# Exploring a nanobody interface with a bacterial glutaredoxin

Our target is a glutaredoxin family protein from Exiguobacterium: MKITVYTSENCTFCKLQKEFMLEKGLNYTNVNIYESKEKFDAFKSEDGIGTPLTIVEKDNGEKVKIHGFNLLEIEKQLQLSDNN

Our starting nanobody, numbered sequentially along its chain, is: EVQLQASGGGLVQAGGSLRLSCAASGRTIGLVLMAWFRQAPGKEREFVTAIFSNGKLTSYTDSVKGRFTISRDNAKNTVYLEMNSLKPEDTAVYYCATMQGGYDGRYYRPEEYEYWGQGTQVTVSS

Co-folded model of the target and the binder:
Amino acid sequence: MKITVYTSENCTFCKLQKEFMLEKGLNYTNVNIYESKEKFDAFKSEDGIGTPLTIVEKDNGEKVKIHGFNLLEIEKQLQLSDNN
Amino acid sequence: EVQLQASGGGLVQAGGSLRLSCAASGRTIGLVLMAWFRQAPGKEREFVTAIFSNGKLTSYTDSVKGRFTISRDNAKNTVYLEMNSLKPEDTAVYYCATMQGGYDGRYYRPEEYEYWGQGTQVTVSS
């Protein structure tokens, strides 16, 4: 499972998501969308409209996009609260 | 199913102070911020301030910086707005609102919020 988080500088929800990811011991790649044209283009190619944007690439090939900072969706997609 | 109850409004003279409260109940797990909006007669609802889920990060619209302070009582699921140095321009119905997910730069928009309290009237006389 690979996690990418698109962020920007001075983004309050990005700070909250980084805090949450650290608290849960989750590894992720941070992509600051304003560091280069290539990074901004990658963000837009994932249909980015604001930060944070979280891309979860699961081991089964499934790709999930989580728009904005949404704790319940993050927990669901990363199976942090899965009770099957 | 989150219920928000705003209270603490009233009539005050310019230069005065008020404290608003917003109590949250129901399924409050996962809420990412609590915000205050206000609506003056004939105007759109506008963002005033927010406190984020870590209880430390806050945001204020420029016109209230240094005069208003938002805080949270974790034990009561209640957010407070201390309003000092009130001006007639602060006269409005004040609403609290919350959401389970948000973008930075979009939490200023009322349409991004899922749950709203009933308003409480603040009237500042000159």

Every structure and effect we discuss is a computed prediction, plausible but unmeasured.

## 1. L57V and Y103L

We begin with L57V in CDR2 and Y103L in CDR3, and predicted affinity holds about level. Valine keeps the target's T12 but lets go of K15 and L16. Leucine still lies against the target's I49, G50 and G68, losing T51 and the hydrogen bond to H67. Those lost contacts seem dispensable here. The starting design remains our template, the best so far, on which the next mutant is built.

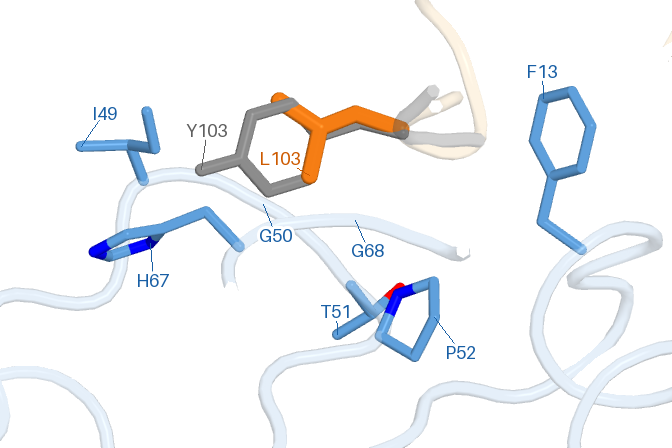
Y103L beside target I49, G50, H67 and G68, with the old side chain gray, the new one orange and the target blue. Only one of the repeated predictions is pictured each time, with dashes for its possible hydrogen bonds; the discussion ignores those that don't recur across predictions.

## 2. G30V and G102V

With G30V in CDR1 and G102V in CDR3, predicted affinity decreases sharply. In the template, G30 grazes the target's L71 and L72, while G102 makes a backbone-to-backbone hydrogen bond with target F69. The mutant cannot be placed reliably. A branched side chain may obstruct that close backbone approach, though either replacement could be responsible.

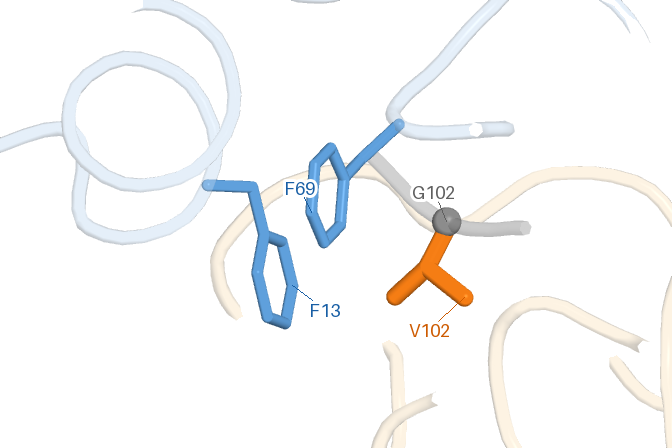
G102V with target F13 and F69.

## 3. G101D and Y103I

Next come G101D and Y103I, and predicted affinity decreases. The template's G101 only brushes target F69 and N70, while Y103 covers the patch around target G50 and H67. We have no dependable structure for the mutant. Since leucine at 103 is tolerated, we might suspect the new charge, but isoleucine is not cleared.

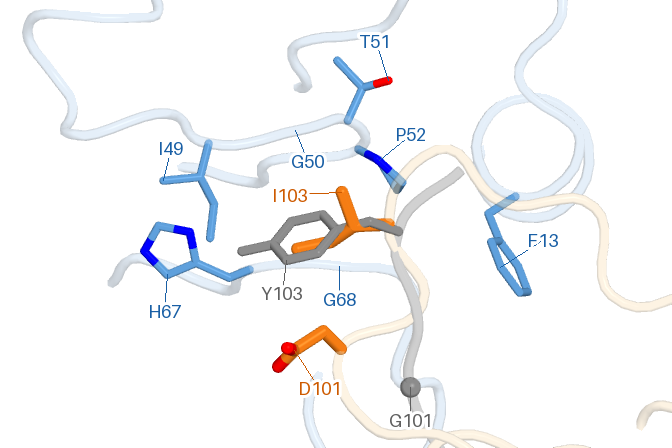
G101D and Y103I near target I49, G50, H67 and G68.

## 4. G30N and Y107H

Pairing G30N with Y107H decreases predicted affinity. The template's Y107 rests against target F13, and G30 sits at the edge of target L71 and L72. More polar side chains may suit these hydrophobic neighbors poorly, but the mutant's placement is too uncertain to tell.

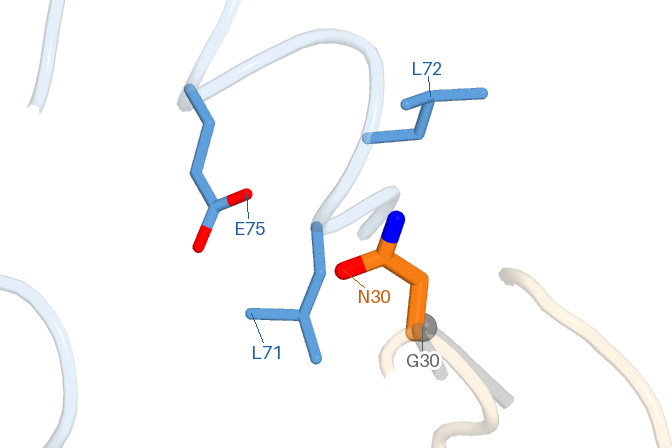
G30N near target L71, L72 and E75.

## 5. V32Y and N54V

The replacements V32Y and N54V bring a large decrease in predicted affinity. In the template, V32 nestles against target F13 and F69, and N54 touches target L16 and hydrogen-bonds to E19. No convincing complex emerges for the mutant. Tyrosine may be too bulky, and a valine side chain cannot hydrogen-bond, so both are suspects.

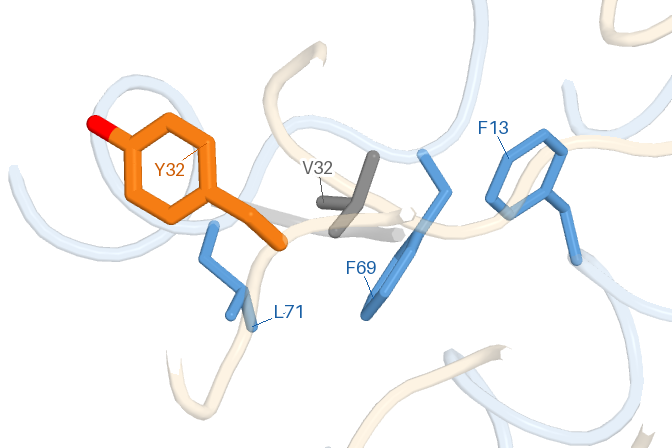
V32Y overlaid on the template's pose, with target F13, F69 and L71.

## 6. Y103V

Now take Y103V alone: predicted affinity is essentially unchanged. Tyrosine contacts the target's I49, G50, T51, H67 and G68, whereas valine reaches only G50. Notice how much contact disappears at no apparent cost. This suggests that the tyrosine, including its hydrogen bond to target H67, contributes little net benefit. We keep the template.

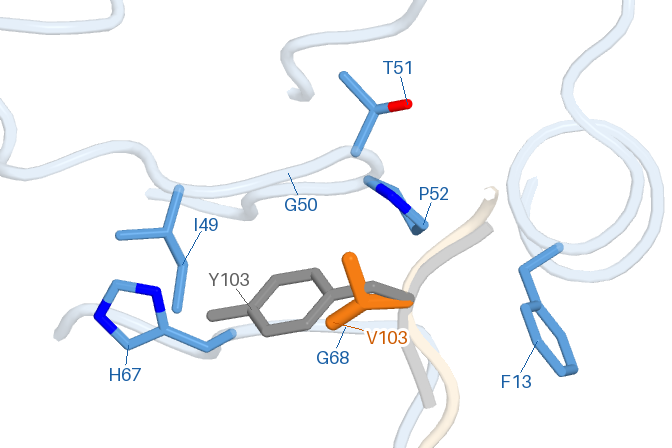
Y103V beside target I49, G50, T51, H67 and G68.

## 7. D104W

For D104W, predicted affinity decreases. The aspartate sits against target C11, hydrogen-bonds to the backbone of T12, and pairs its own backbone with that of T51. A small carboxylate generally suits the start of a helix, where backbone amides lack partners. Tryptophan probably fits neither the space nor the chemistry, although we have no trustworthy view of its contacts.

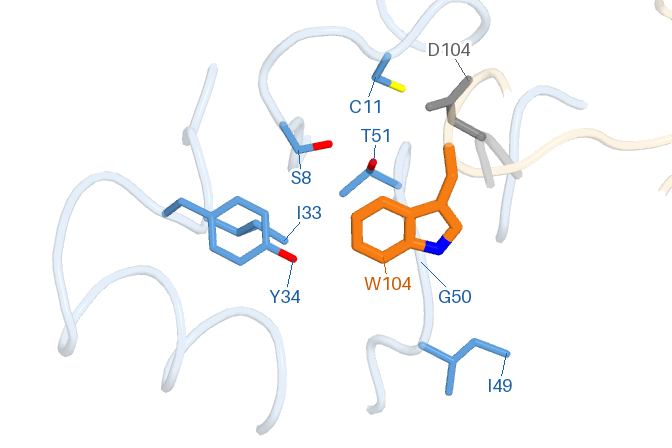
D104W among target S8, C11, Y34 and T51.

## 8. G102A and D104N

Combine G102A with D104N, and predicted affinity decreases steeply. The template uses these positions for backbone hydrogen bonds to target F69 and T51; the mutant finds no well-defined placement. Adding a methyl group and removing a charge are modest changes, so this stretch of CDR3 appears exacting, though we cannot divide the blame.

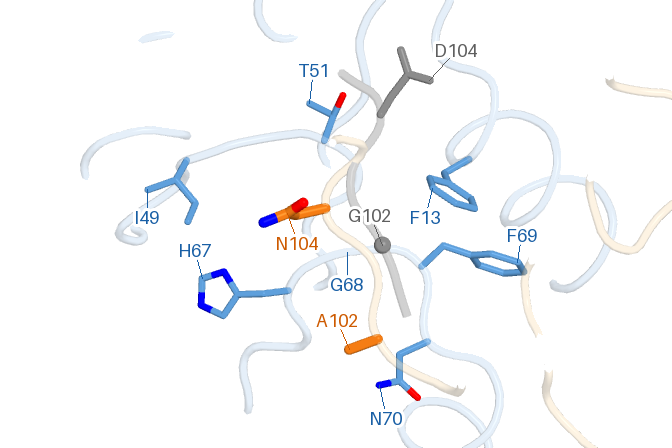
G102A and D104N overlaid on the template's pose, near target F13, T51 and F69.

## 9. L33D and Y103G

This mutant carries L33D and Y103G, and its predicted affinity is far lower. The template's L33 lightly touches target F13, while Y103 lies across the loop holding target G50. The mutant's binding geometry is unresolved. Aspartate may put charge in a hydrophobic setting, and glycine may leave CDR3 too flexible.

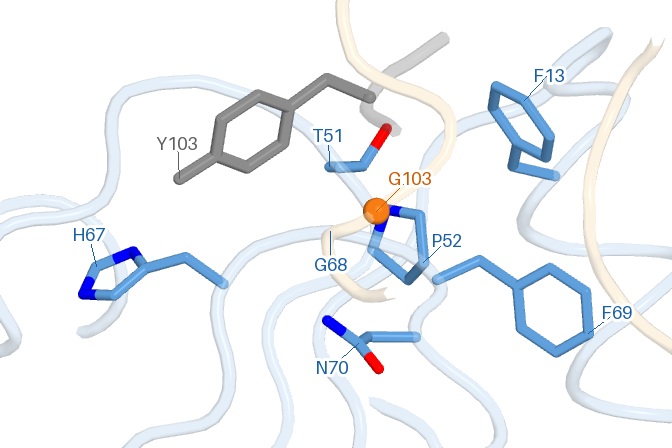
Y103G overlaid on the template's pose, with target T51, P52, H67 and G68.

## 10. G101N and Y103F

With G101N and Y103F, predicted affinity increases greatly, and this mutant becomes the template. Where glycine hardly engaged, N101 hydrogen-bonds to the backbone of target H67 and F69 and rests against N70. F103 keeps target I49, G50, H67 and G68, giving up T51 and the hydrogen bond to H67. Nearby, the binder's D104 trades its bond to the target's T12 backbone for one to S8.

An amide can both donate and accept hydrogen bonds, which suits exposed backbone and may distinguish asparagine from the earlier aspartate. Still, the replacements arrive together, so the credit belongs to the pair.

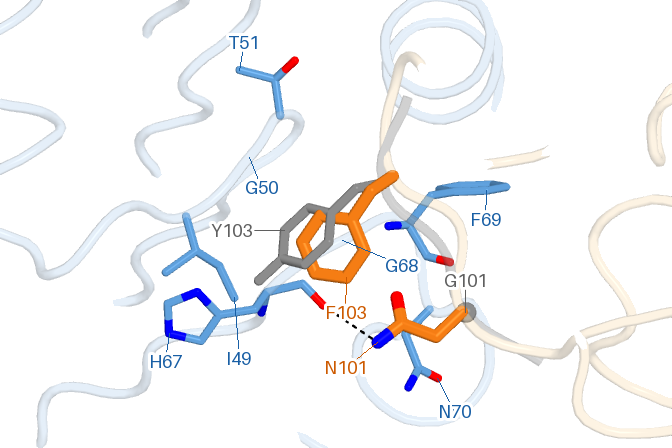
G101N and Y103F with target I49, G50, H67, F69 and N70.

## 11. L57Y and Q100T

Adding L57Y and Q100T increases predicted affinity, and we carry both forward. Y57 retains leucine's contacts with target T12, K15 and L16, and extends along that helix to touch and hydrogen-bond with E19. T100, like the glutamine, merely skims the target around F69 and N70. A ring with a polar tip seems well matched to the helix, though its effect is not isolated.

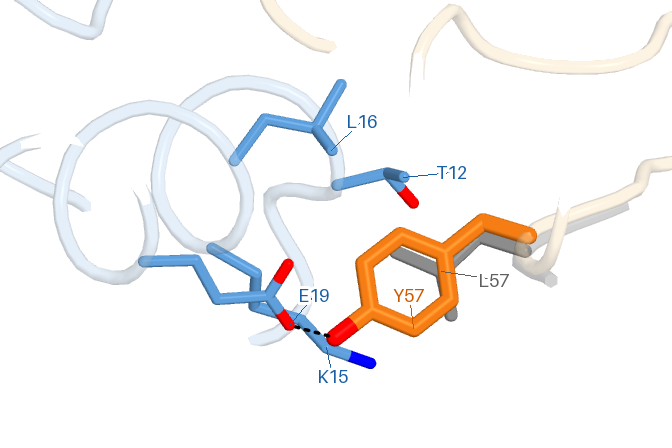
L57Y along target T12, K15, L16 and E19.

## 12. E112D

The CDR3 replacement E112D increases predicted affinity and joins the template. Neither side chain makes lasting contact with the target, and elsewhere the binder's Y107 loses its contact with target F13. The contacts do not explain this gain; an indirect effect on loop shape is only a possibility.

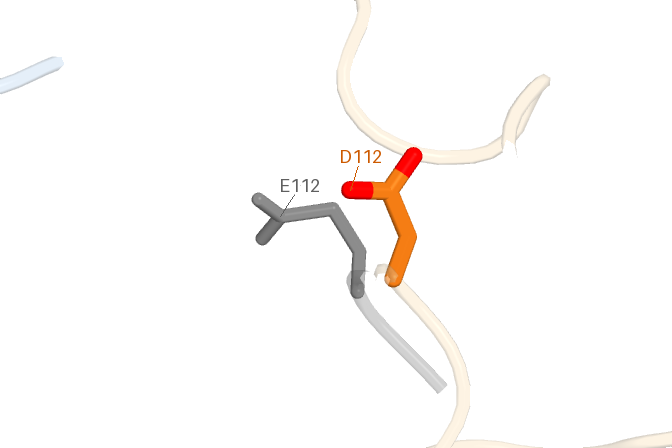
E112D, with no target residue close enough to show.

## 13. R106S

Turning to R106S, we find a large decrease in predicted affinity. Arginine hydrogen-bonds to the backbone of target I49, whereas serine only brushes T12 and F13. The whole binder shifts: its V32 leaves target F13 and L71, its F52 exchanges target T12 for F69 and L71, and its S53 bonds to target N70. The long arginine may be a tether that sets the orientation.

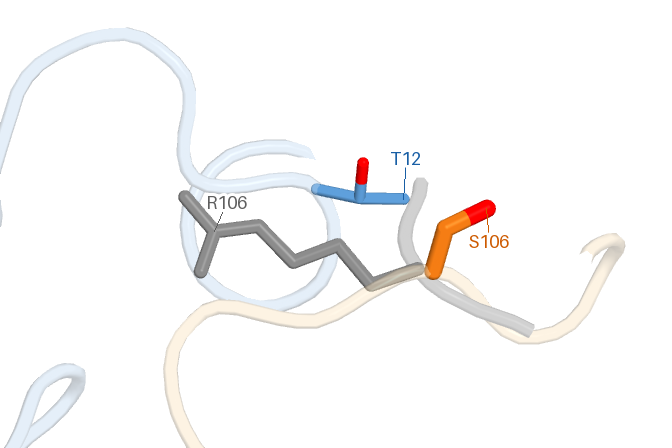
R106S near target T12, with the old binder overlaid on the new pose.

## 14. T100Y and F103Y

Here T100Y accompanies the reversal F103Y, and predicted affinity decreases strongly. Y100 remains marginal to the interface, and Y103 touches the same target residues as phenylalanine. The larger changes lie elsewhere. The binder's Y57 loses target T12, and its D104 leaves target S8 and C11 for new bonds to the backbone of T12, F13 and T51. Either the bulk at 100 or the hydroxyl at 103 may displace the loop.

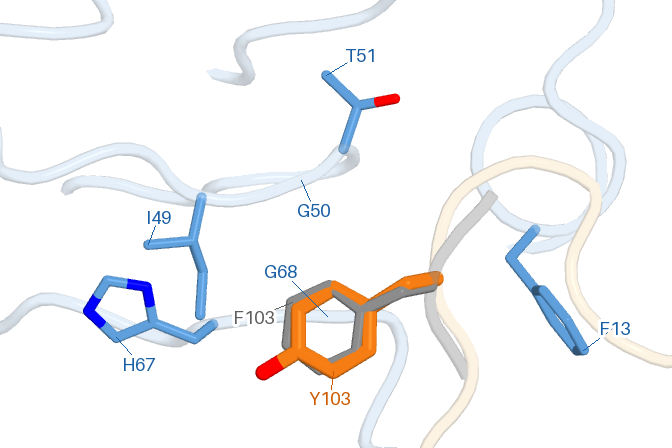
F103Y beside target I49, G50, H67 and G68.

## 15. V32M

On its own, V32M decreases predicted affinity by a wide margin. Valine fits against target F13, F69 and L71, while methionine holds no stable contact. The binder's L31 picks up target L71 and L72, but its N101 loses the bond to the target's F69 backbone. Hydrophobicity alone appears insufficient: as the V32Y mutant also hints, this site seems to suit a compact side chain.

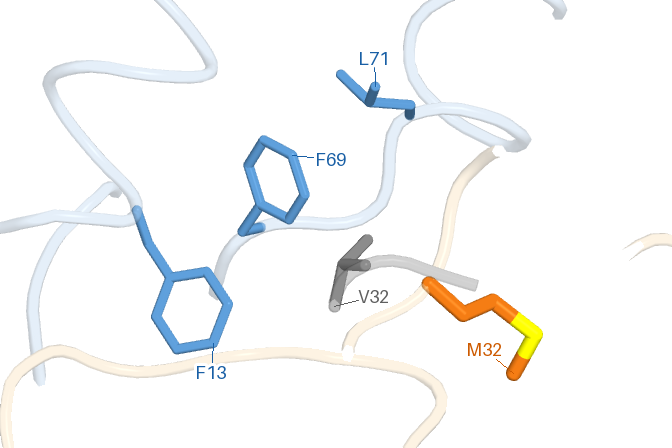
V32M with target F13, F69 and L71.

## 16. S53G and R106K

When we introduce S53G and R106K, predicted affinity decreases. Position 53 only grazes the target either way. Lysine stays near target I49 but loses arginine's hydrogen bond, and the binder's V32 slips off target L71. A new salt bridge from binder K56 to target E19 does not rescue the mutant. Positive charge at 106 may be insufficient, although the glycine could contribute.

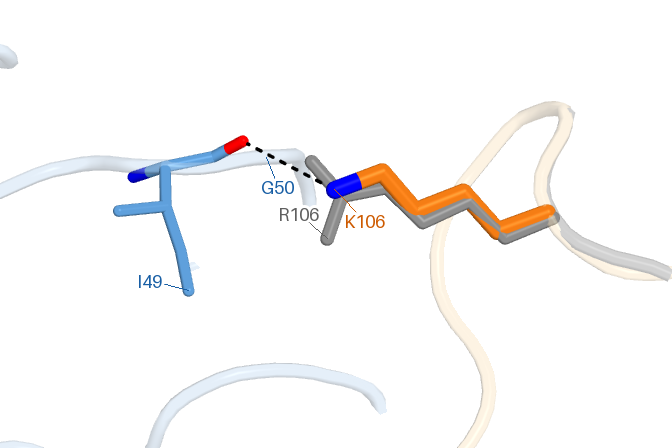
R106K near target I49 and G50.

## 17. T100S

With T100S, predicted affinity stays about where it is. Both side chains make only glancing contact with target F69 and N70, so threonine's methyl group seems to matter little. The template stands.

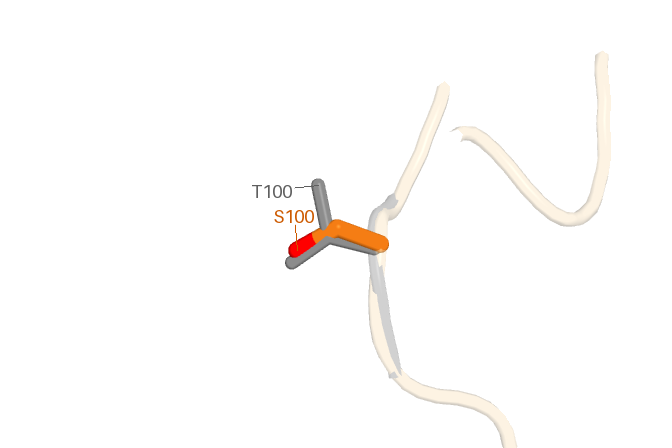
T100S, with no target residue near enough to be drawn.

## What this target wants from a binder

The best design comes from mutant 12. It carries L57Y, Q100T, G101N, Y103F and E112D, and its predicted affinity is far above that of the start.

Here is its sequence: EVQLQASGGGLVQAGGSLRLSCAASGRTIGLVLMAWFRQAPGKEREFVTAIFSNGKYTSYTDSVKGRFTISRDNAKNTVYLEMNSLKPEDTAVYYCATMTNGFDGRYYRPEDYEYWGQGTQVTVSS

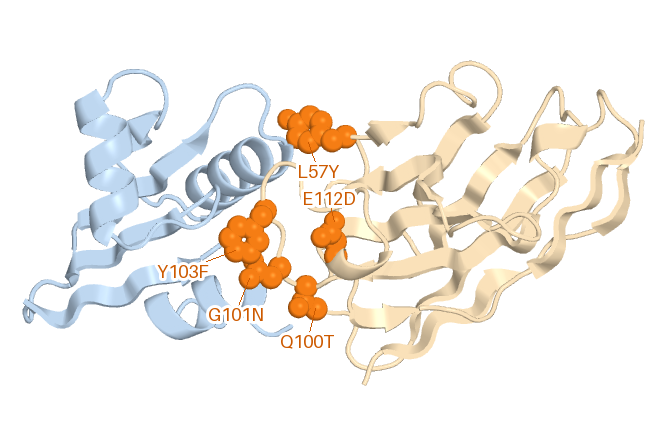
The final complex, with the target pale blue, the binder pale orange and the replaced side chains as orange spheres.

The predictions favor a CDR3 that hydrogen-bonds to the target's loop backbone. That means asparagine at 101 for target H67 and F69, glycine at 102 for F69, aspartate at 104 for T51 and nearby S8, and arginine at 106 for I49. Between them, phenylalanine at 103 covers the target's loops, although smaller hydrophobic residues are tolerated there in the starting design.

Around this core, they favor a compact valine at 32 against target F13, F69 and L71, with the binder's L33 and F52 also meeting F13. Along the target helix, the binder's N54 and Y57 combine contact with L16 and hydrogen bonds to E19. Threonine or serine serves at 100, and aspartate is favored at 112 for reasons the contacts leave open.

The predictions argue against longer side chains at 32, bulk at 104 and giving up arginine at 106. More tentatively, because the evidence comes from paired replacements, they discourage replacing glycine at 30 or 102, placing negative charge at 33 or 101, and putting a large ring at 100.